# A nanobody against the C-terminal domain of rat glutathione S-transferase alpha-4

The nanobody covers a mostly helical surface on the C-terminal domain of rat glutathione S-transferase alpha-4. Here methionines, isoleucines, leucines and aromatic rings lie among acidic and other polar side chains.

Target sequence: DLKERVRIDMYADGTQDLMMMIIGAPFKAPQEKEESLALAVKRAKNRYFPVFEKILKDHGEAFLVGNQLSWADIQLLEAILMVEEVSAPVLSDFPLLQAFKTRISNIPTIKKFLQPGSQRKPPP

Starting nanobody: QLQLVESGGGLVQAGGSLRLSCTASGSGYNMGWFRQGPGKEREFVAYIFLNGGNTRYADSVKGRFTISRDNAKNTLYLQMNSLKSEDTAVYYCAATDFFSSKPDVWGKGTRVTVSS

Predicted starting complex, target first:
């Protein structure tokens, strides 16, 4: 349990590297931009999303850690949404992540945070 | 609308230090510093994530620059040490919505000139 929590936190934190590839891409030369975005999508599909899909399958719970919302869930949601902006079909092979995205996005505090025009605040 | 105001730029000798500040009119954003040197495209410098406060740096500034923020003051900082002539640029503060793939809001910039 503690070992798995540490592992989940490590992978969730690692998605920030993925997000930096996407955030930084517009400031690269055109070919480097396309390569960086393609690599980010590839790493999401091959490295990060399979791990989280398995975690959700093995846990059978609504959240990554335990039975309540945590920063790991929010970090994963952020990464999912950002990668989907680059490649819309990215979750096609990950049905549990698709369900996870919908489930976490519809939690009232997060749903309110995600609405267009809202003054965004960090989730609790 | 979110507004970003940079300060702290100036003229400094190579090897010196400067601290840039960026005051934001709101909270809830991932934030970063970008710069544009003479005749160059704007480039990434440093970034700080809202979630967890984790930081990322361009290779060219690792070990010399430190990004931080004071959430109580809605202020982002960039501590720049061991400055080099190639650090000469206009430095821009930028904010990215929590789930956005690119910075949406920019400050007007503050000029840093590093003399040899």
């Amino acid at each position: 349990d503690l070992k798995e929590r540490v592992r989940i936190d490590m992978y969730a934190d690692g998605t920030q590297d993925l997000m930096m590839m996407i955030i930084g891409a517009p400031f690269k030369a055109p070919q480097e931009k396309e390569e960086s975005l393609a690599l980010a999508v590839k790493r999401a599909k091959n490295r990060y999303f399979p791990v989280f899909e398995k975690i959700l399958k093995d846990h059978g719970e609504a959240f990554l850690v335990g039975n309540q919302l945590s920063w790991a869930d929010i970090q994963l949601l952020e990464a999912i949404l950002m990668v989907e902006e680059v490649s819309a079909p990215v979750l096609s092979d990950f049905p549990l992540l698709q369900a996870f995205k919908t489930r976490i996005s519809n939690i009232p505090t997060i749903k309110k945070f995600l609405q267009p025009g809202s003054q965004r605040k960090p989730p609790p | 609308q979110l507004q970003l105001v940079e300060s702290g730029g100036g003229l400094v000798q190579a090897g010196g230090s400067l601290r840039l500040s960026c005051t934001a009119s709101g909270s809830g954003y991932n934030m970063g510093w970008f710069r544009q040197g003479p005749g160059k495209e704007r480039e990434f410098v440093a970034y700080i994530f809202l979630n967890g406060g984790n930081t990322r740096y361009a290779d060219s500034v690792k070990g010399r620059f430190t990004i931080s923020r004071d959430n109580a003051k809605n202020t982002l900082y960039l501590q720049m040490n061991s400055l080099k002539s190639e650090d000469t640029a206009v430095y821009y503060c930028a904010a990215t919505d929590f789930f956005s793939s690119k910075p949406d809001v920019w400050g007007k910039g503050t000029r840093v000139t590093v003399s040899s």

All structures and binding outcomes here are computed predictions, with no affinity measurements behind them. Residues are numbered sequentially along each chain, without an antibody numbering scheme.

## Step 1. Positions 56 and 99

The first variant has isoleucine in place of Arg56 and histidine in place of Phe99. Arg56 forms a salt bridge with target Asp17 and lies against Met20, while Phe99 touches target Leu81 and Leu114. If these changes are made, the binder is predicted to bind worse, so the starting design stays. The variant cannot be placed reliably on the target. Losing either a charge pair or a hydrophobic ring could be responsible.

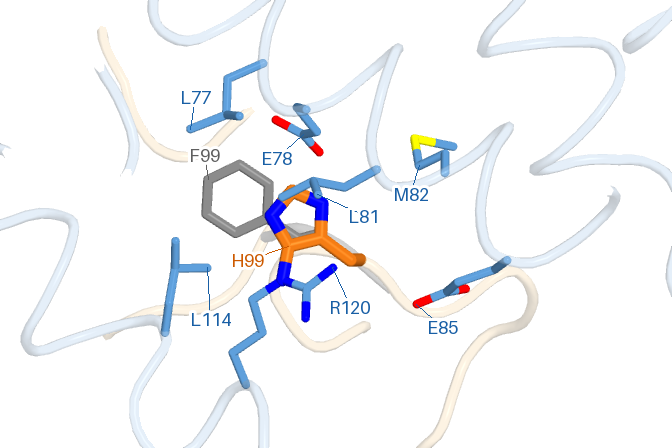
Histidine (orange, new) in place of Phe99 (gray, old), with target residues in blue, including Leu81 and Leu114. Each close-up shows one of several predicted models, with close polar atoms joined by dashes; only those that persist from model to model count as bonds in the text.

## Step 2. Positions 97 and 98

Next come lysine in place of Asp97 and leucine in place of Phe98. Asp97 pairs with target Arg120, and Phe98 rests against target Ile74, Glu78 and Phe113. With both changes in place, the binder is predicted to outbind the starting design, and both are carried forward.

Lys97 has no steady partner, and Leu98 touches target Glu78. The backbone of binder Phe99 gains a hydrogen bond to Glu78, and binder Ser101 meets target Met82, although binder Asn51 loses its backbone bond to target Gln16. The loop may settle more favorably, but neither change can be credited alone.

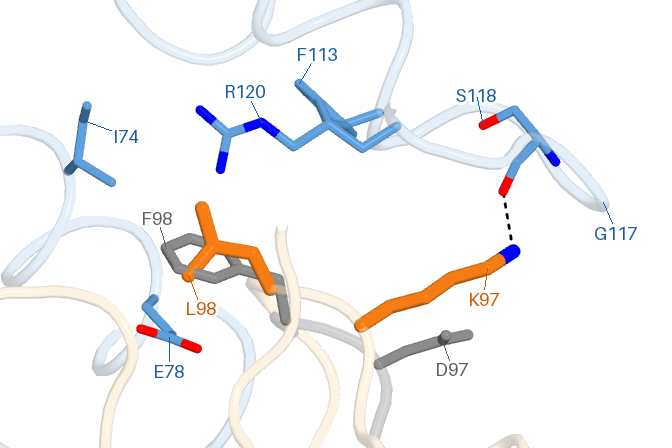
Lysine in place of Asp97 and leucine in place of Phe98, with target Glu78, Phe113 and Arg120.

## Step 3. Positions 30 and 101

This step puts tyrosine in place of Asn30 and glycine in place of Ser101. Asn30 hydrogen-bonds to target Glu78, while Ser101 bonds to target Glu85 and touches Met82. When you make both changes, predicted affinity falls sharply, and no dependable arrangement of the complex emerges. Glycine has no hydroxyl and tyrosine is much bulkier than asparagine, so both glutamates may lose a partner.

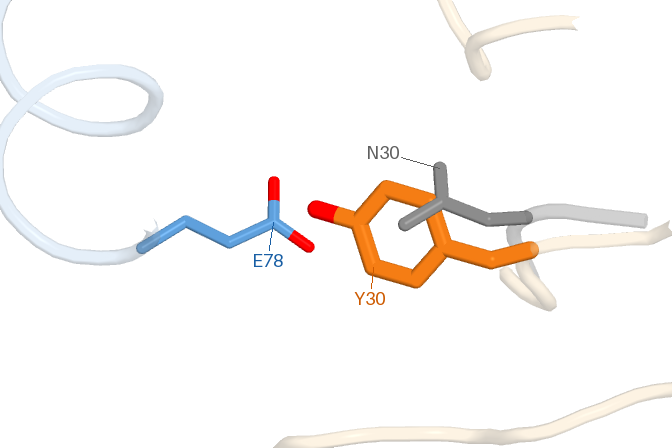
Tyrosine in place of Asn30 beside target Glu78, with the variant laid onto the earlier design's pose.

## Step 4. Position 51

The single change is tyrosine in place of Asn51, which lies against target Trp71 and Gln75. For predicted binding, it is beneficial, and it is kept. Tyr51 contacts target Ile74, and binder Asn54 gains a hydrogen bond to target Asp13. A largely nonpolar side chain probably suits the isoleucine better than an amide does.

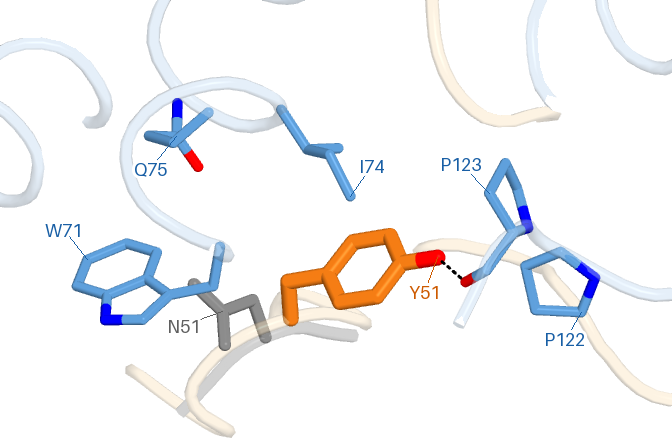
Tyrosine in place of Asn51, with target Trp71, Ile74 and Gln75.

## Step 5. Positions 51 and 101

Here we have phenylalanine in place of Tyr51, which touches target Ile74, and tyrosine in place of Ser101, the partner of target Met82 and Glu85. If both are introduced, the binder is expected to bind far worse than the best design so far.

Phe51 still touches Ile74. Tyr101 spreads over target Ile22, Met82, Glu85 and Val86, but bonds to Glu85 only through its backbone. Target Glu78 loses its contact with binder Leu98 and its bond to Phe99, and binder Arg42 leaves target Phe27. The large ring at 101 may displace the loop, though this pair does not isolate it.

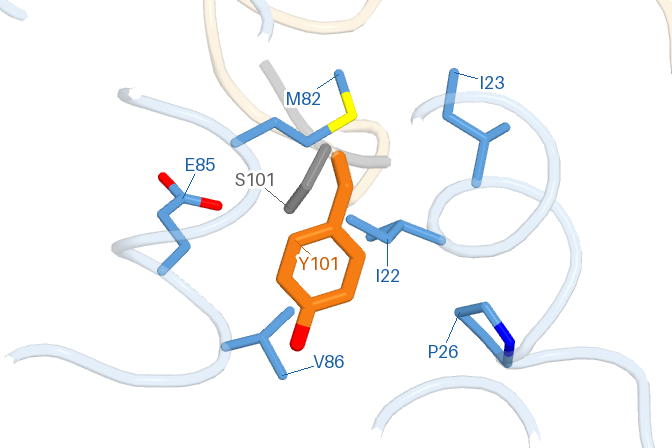
Tyrosine in place of Ser101, with target Ile22, Met82, Glu85 and Val86.

## Step 6. Positions 54 and 101

This variant carries tyrosine in place of Asn54 and asparagine in place of Ser101. Asn54 hydrogen-bonds to target Asp13 and Gln16, and Ser101 to target Glu85. With these changes, the modelled binder underperforms the best design so far.

Tyr54 bonds to target Asp9 and touches Ala12 and Gln16. Asn101 contacts target Ile22, Met82 and Glu85 and bonds to the Met82 backbone. The new hydrogen bonds seem not to make up for the old ones.

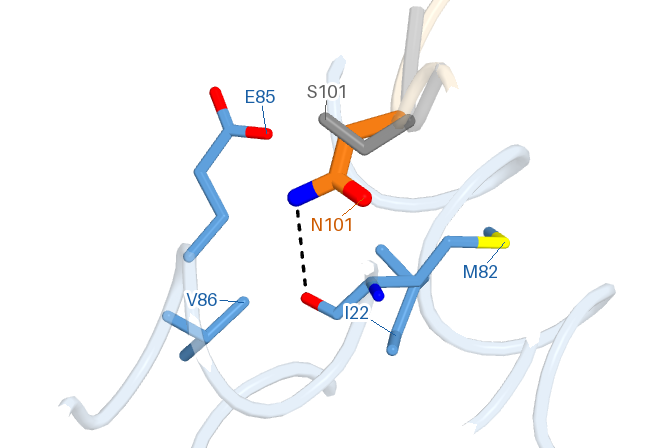
Asparagine in place of Ser101, with target Ile22, Met82 and Glu85.

## Step 7. Positions 29 and 30

Now take threonine in place of Tyr29, which has no steady contact, and tyrosine in place of Asn30, which bonds to target Glu78. When you put both into the binder, computed affinity drops steeply, and the binding geometry is uncertain. Tyr30 is shared with step 3, which suggests, without proving, that a large ring fits poorly here.

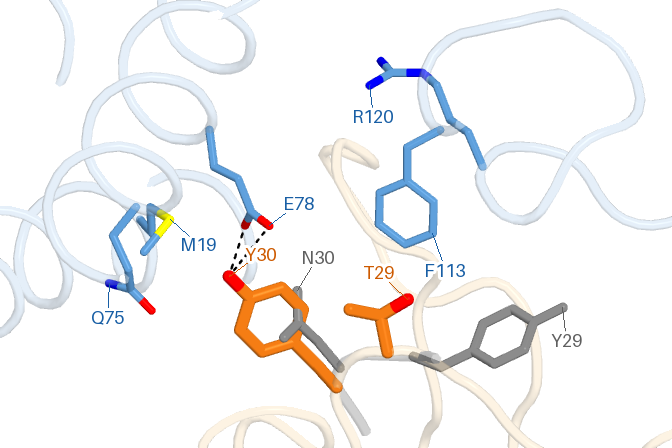
Threonine in place of Tyr29 and tyrosine in place of Asn30, with target Met19, Gln75 and Glu78.

## Step 8. Position 98

The change is proline in place of Leu98, which now touches target Glu78 and Phe113. For predicted binding, proline is detrimental. Pro98 retains only Phe113. Its short ring probably cannot reach as far as leucine, and it may also restrict the loop's backbone.

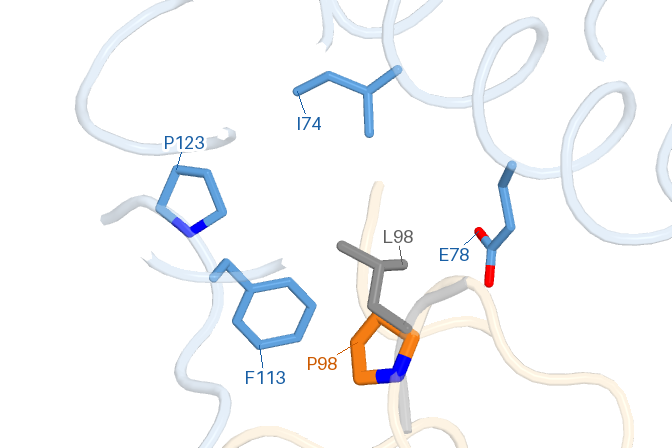
Proline in place of Leu98, with target Glu78 and Phe113.

## Step 9. Positions 99 and 101

This step combines tryptophan in place of Phe99 with leucine in place of Ser101. Phe99 now sits among target Ile74, Leu77, Glu78, Leu81, Phe113 and Leu114, while Ser101 bonds to target Glu85. If both changes are made, the binder is predicted to bind far worse.

Trp99 keeps those neighbors except Ile74. Leu101 touches target Ile22, Met82 and Glu85, but the hydrogen bond disappears. Every replacement of Ser101 so far removes that side-chain bond, making it a plausible common cause, although each comes with a second change.

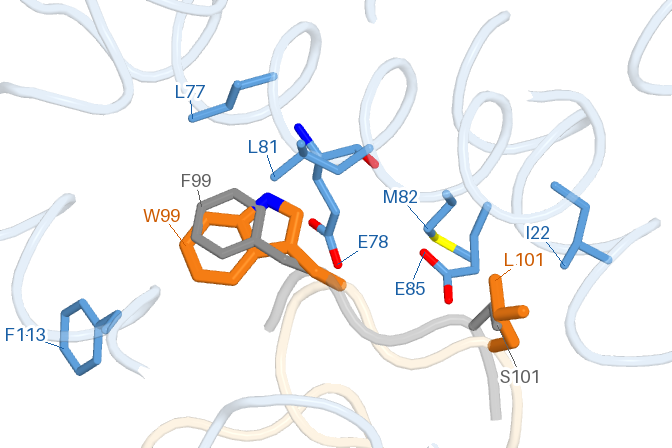
Tryptophan in place of Phe99 and leucine in place of Ser101, with target Leu77, Leu81, Met82 and Glu85.

## Step 10. Positions 50 and 51

Consider tryptophan in place of Leu50, which has no steady partner, and phenylalanine in place of Tyr51, which touches target Ile74. With both in place, the modelled binder roughly matches the best design so far, and neither is kept.

Trp50 also lacks a steady contact, while Phe51 meets target Trp71, Ile74 and Phe113. The tyrosine hydroxyl seems dispensable, which points to Tyr101 as the likelier problem in step 5.

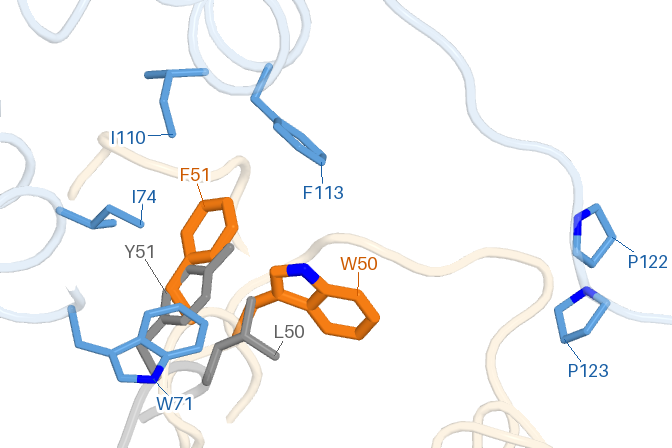
Tryptophan in place of Leu50 and phenylalanine in place of Tyr51, with target Trp71, Ile74 and Phe113.

## Step 11. Position 47

The variant has phenylalanine in place of Tyr47, which rests on target Met20 and Ile23. When you make this change, predicted affinity holds about level, and Tyr47 stays. Phe47 keeps both contacts, so the ring probably matters more than its hydroxyl.

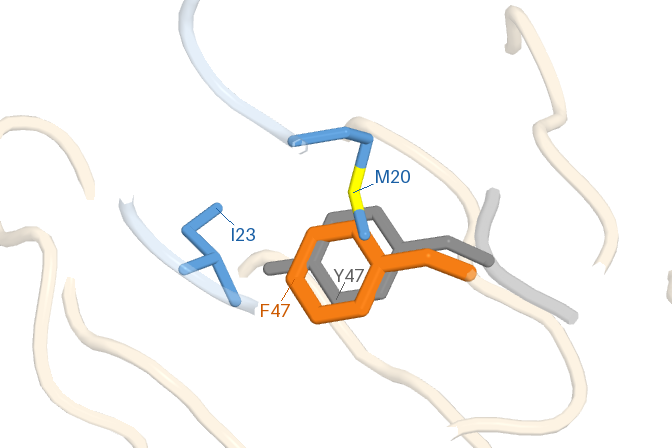
Phenylalanine in place of Tyr47, with target Met20 and Ile23.

## Step 12. Position 47

The same site, against target Met20 and Ile23, now receives isoleucine in place of Tyr47. For predicted binding, this is strongly detrimental. Ile47 only grazes Ile23, and both it and binder Phe49 lose contact with Met20. Hydrophobic character alone appears insufficient: covering this patch probably takes a broad, flat ring.

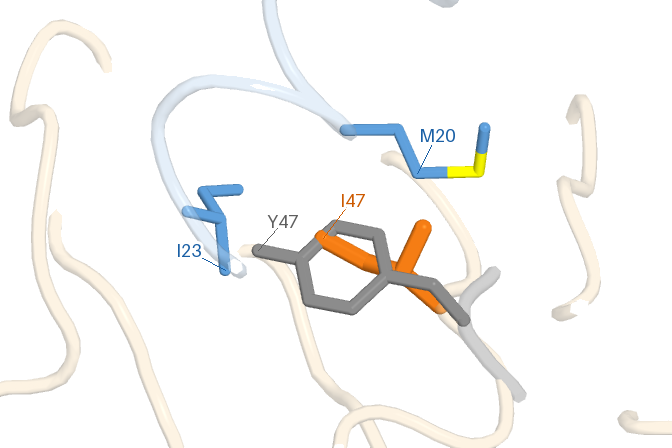
Isoleucine in place of Tyr47, with target Met20 and Ile23.

## Step 13. Positions 51 and 100

The changes are valine in place of Tyr51, which contacts target Ile74, and phenylalanine in place of Ser100, which just brushes target Met82. If both are made, the binder is predicted to bind better, and both are carried forward.

The binder shifts on the target. Val51 fits against target Trp71 and Ile74, while Phe100 only skims target Glu78, Met82, Glu85, Phe113 and Leu114. Binder Phe49 reaches target Ile23 and binder Lys97 bonds to the backbone of target Gln115, though binder Leu98 leaves Glu78. The gain may come from this reseating, which either change could cause.

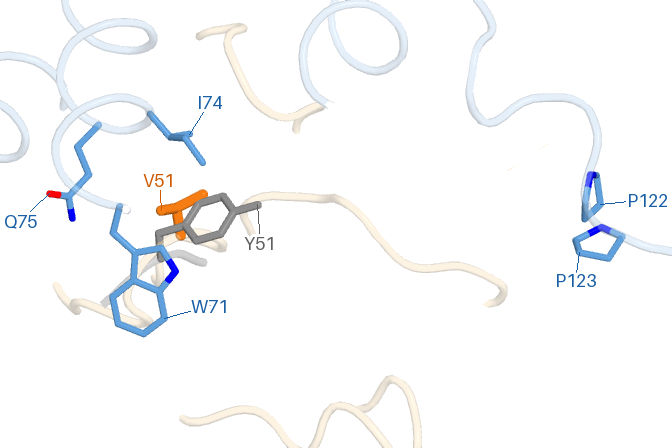
Valine in place of Tyr51, with target Trp71, Ile74 and Gln75.

## Step 14. Positions 51 and 99

Next are serine in place of Val51 and leucine in place of Phe99. Val51 touches target Trp71 and Ile74, and Phe99 occupies a largely hydrophobic pocket that now includes target Ile110. With these changes, the binder is expected to fall far short of the best design so far. No reliable structure shows why, but both changes reduce the nonpolar surface available for burial.

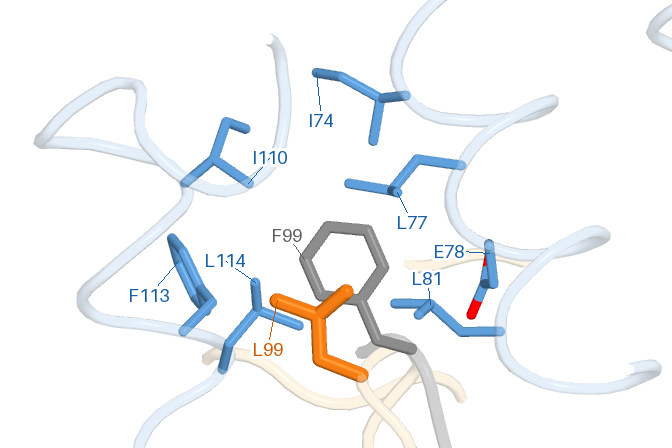
Leucine in place of Phe99, laid onto the earlier design's pose, with target Leu77, Leu81, Ile110 and Phe113.

## Step 15. Positions 56 and 99

This step pairs tyrosine in place of Arg56 with leucine in place of Phe99, the pocket residue. Arg56 now forms salt bridges with target Asp13 and Asp17. When you introduce both changes, computed affinity falls greatly.

Tyr56 hydrogen-bonds to Asp17 and touches target Gln16 and Met20, but carries no positive charge. Leu99 stays in the pocket without reaching target Leu81, Ile110 or Leu114. Lost charge pairing, incomplete filling or both could explain the result.

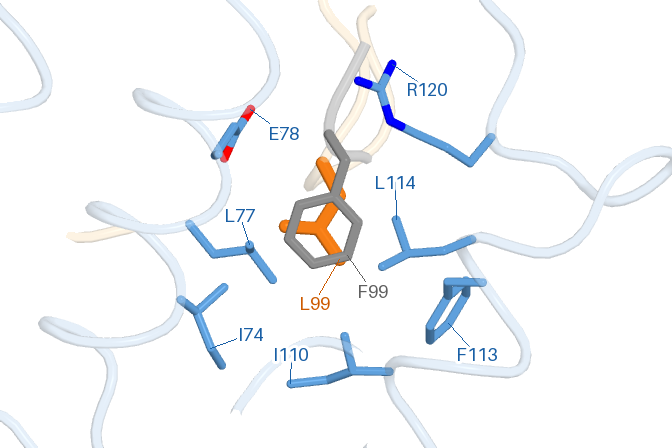
Leucine in place of Phe99, with target Ile74, Leu77, Glu78 and Phe113.

## Step 16. Positions 49 and 54

Here the binder has leucine in place of Phe49 and histidine in place of Asn54. Phe49 covers target Gln16, Met19, Met20 and Ile23, and Asn54 bonds to target Asp13 and Gln16. For predicted binding, the pair is highly detrimental. Leu49 makes only glancing contact with target Trp71, and His54 has no steady partner. Together they probably loosen the hold on the helix bearing Gln16.

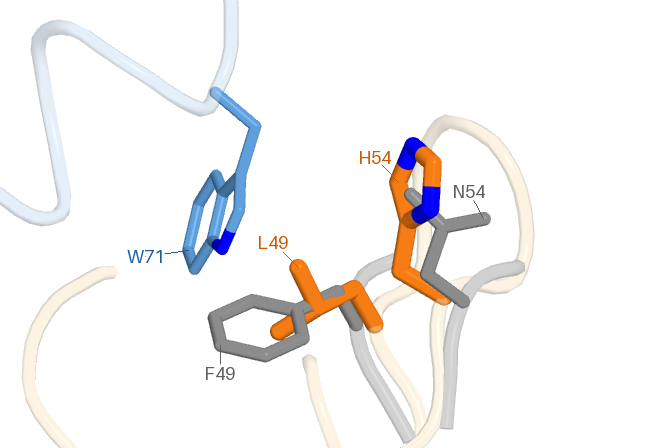
Leucine in place of Phe49 and histidine in place of Asn54, with target Trp71 and the old binder laid onto the new pose.

## The resulting design

The best design overall comes from step 13 and is predicted to bind far better than the start. It has valine in place of Asn51, lysine in place of Asp97, leucine in place of Phe98 and phenylalanine in place of Ser100.

Final sequence: QLQLVESGGGLVQAGGSLRLSCTASGSGYNMGWFRQGPGKEREFVAYIFLVGGNTRYADSVKGRFTISRDNAKNTLYLQMNSLKSEDTAVYYCAATKLFFSKPDVWGKGTRVTVSS

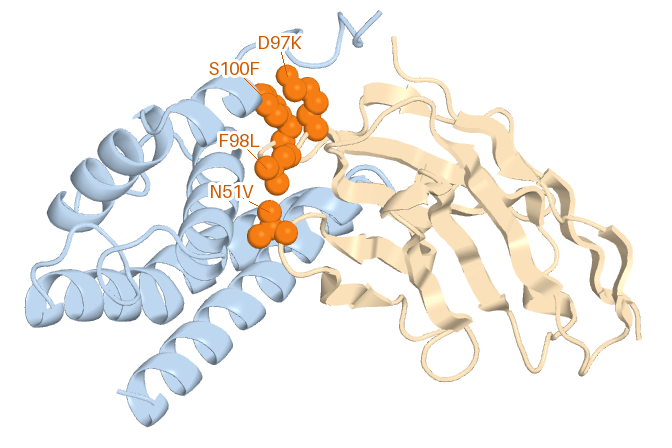
The whole final complex, with the target pale blue, the binder pale orange and side chains that differ from the start as orange spheres.

## What this target wants from a binder

The predictions favor aromatic rings on the main hydrophobic patches. Binder Phe99 fills the pocket around target Leu77, Leu81 and Phe113, while Phe49 and either tyrosine or phenylalanine at 47 cover target Met20 and Ile23. Binder position 51 suits a largely nonpolar side chain against target Ile74, with valine ranking best in the company of Phe100. Binder Phe34, Arg42 and Trp106 surround target Phe27, but remain untested.

For the acidic residues, the predictions favor keeping specific partners: binder Arg56 for target Asp13 and Asp17, Asn54 for target Asp13 and nearby Gln16, Asn30 for target Glu78, and the small hydroxyl of Ser101 for target Glu85.

In the binder, single changes argue against isoleucine at 47 and proline at 98. Paired changes argue, less directly, against tyrosine at 30 and against replacing Phe49, Asn54, Arg56, Phe99 or Ser101. A larger side chain that touches more of the target is not favored when it costs one of these polar partnerships.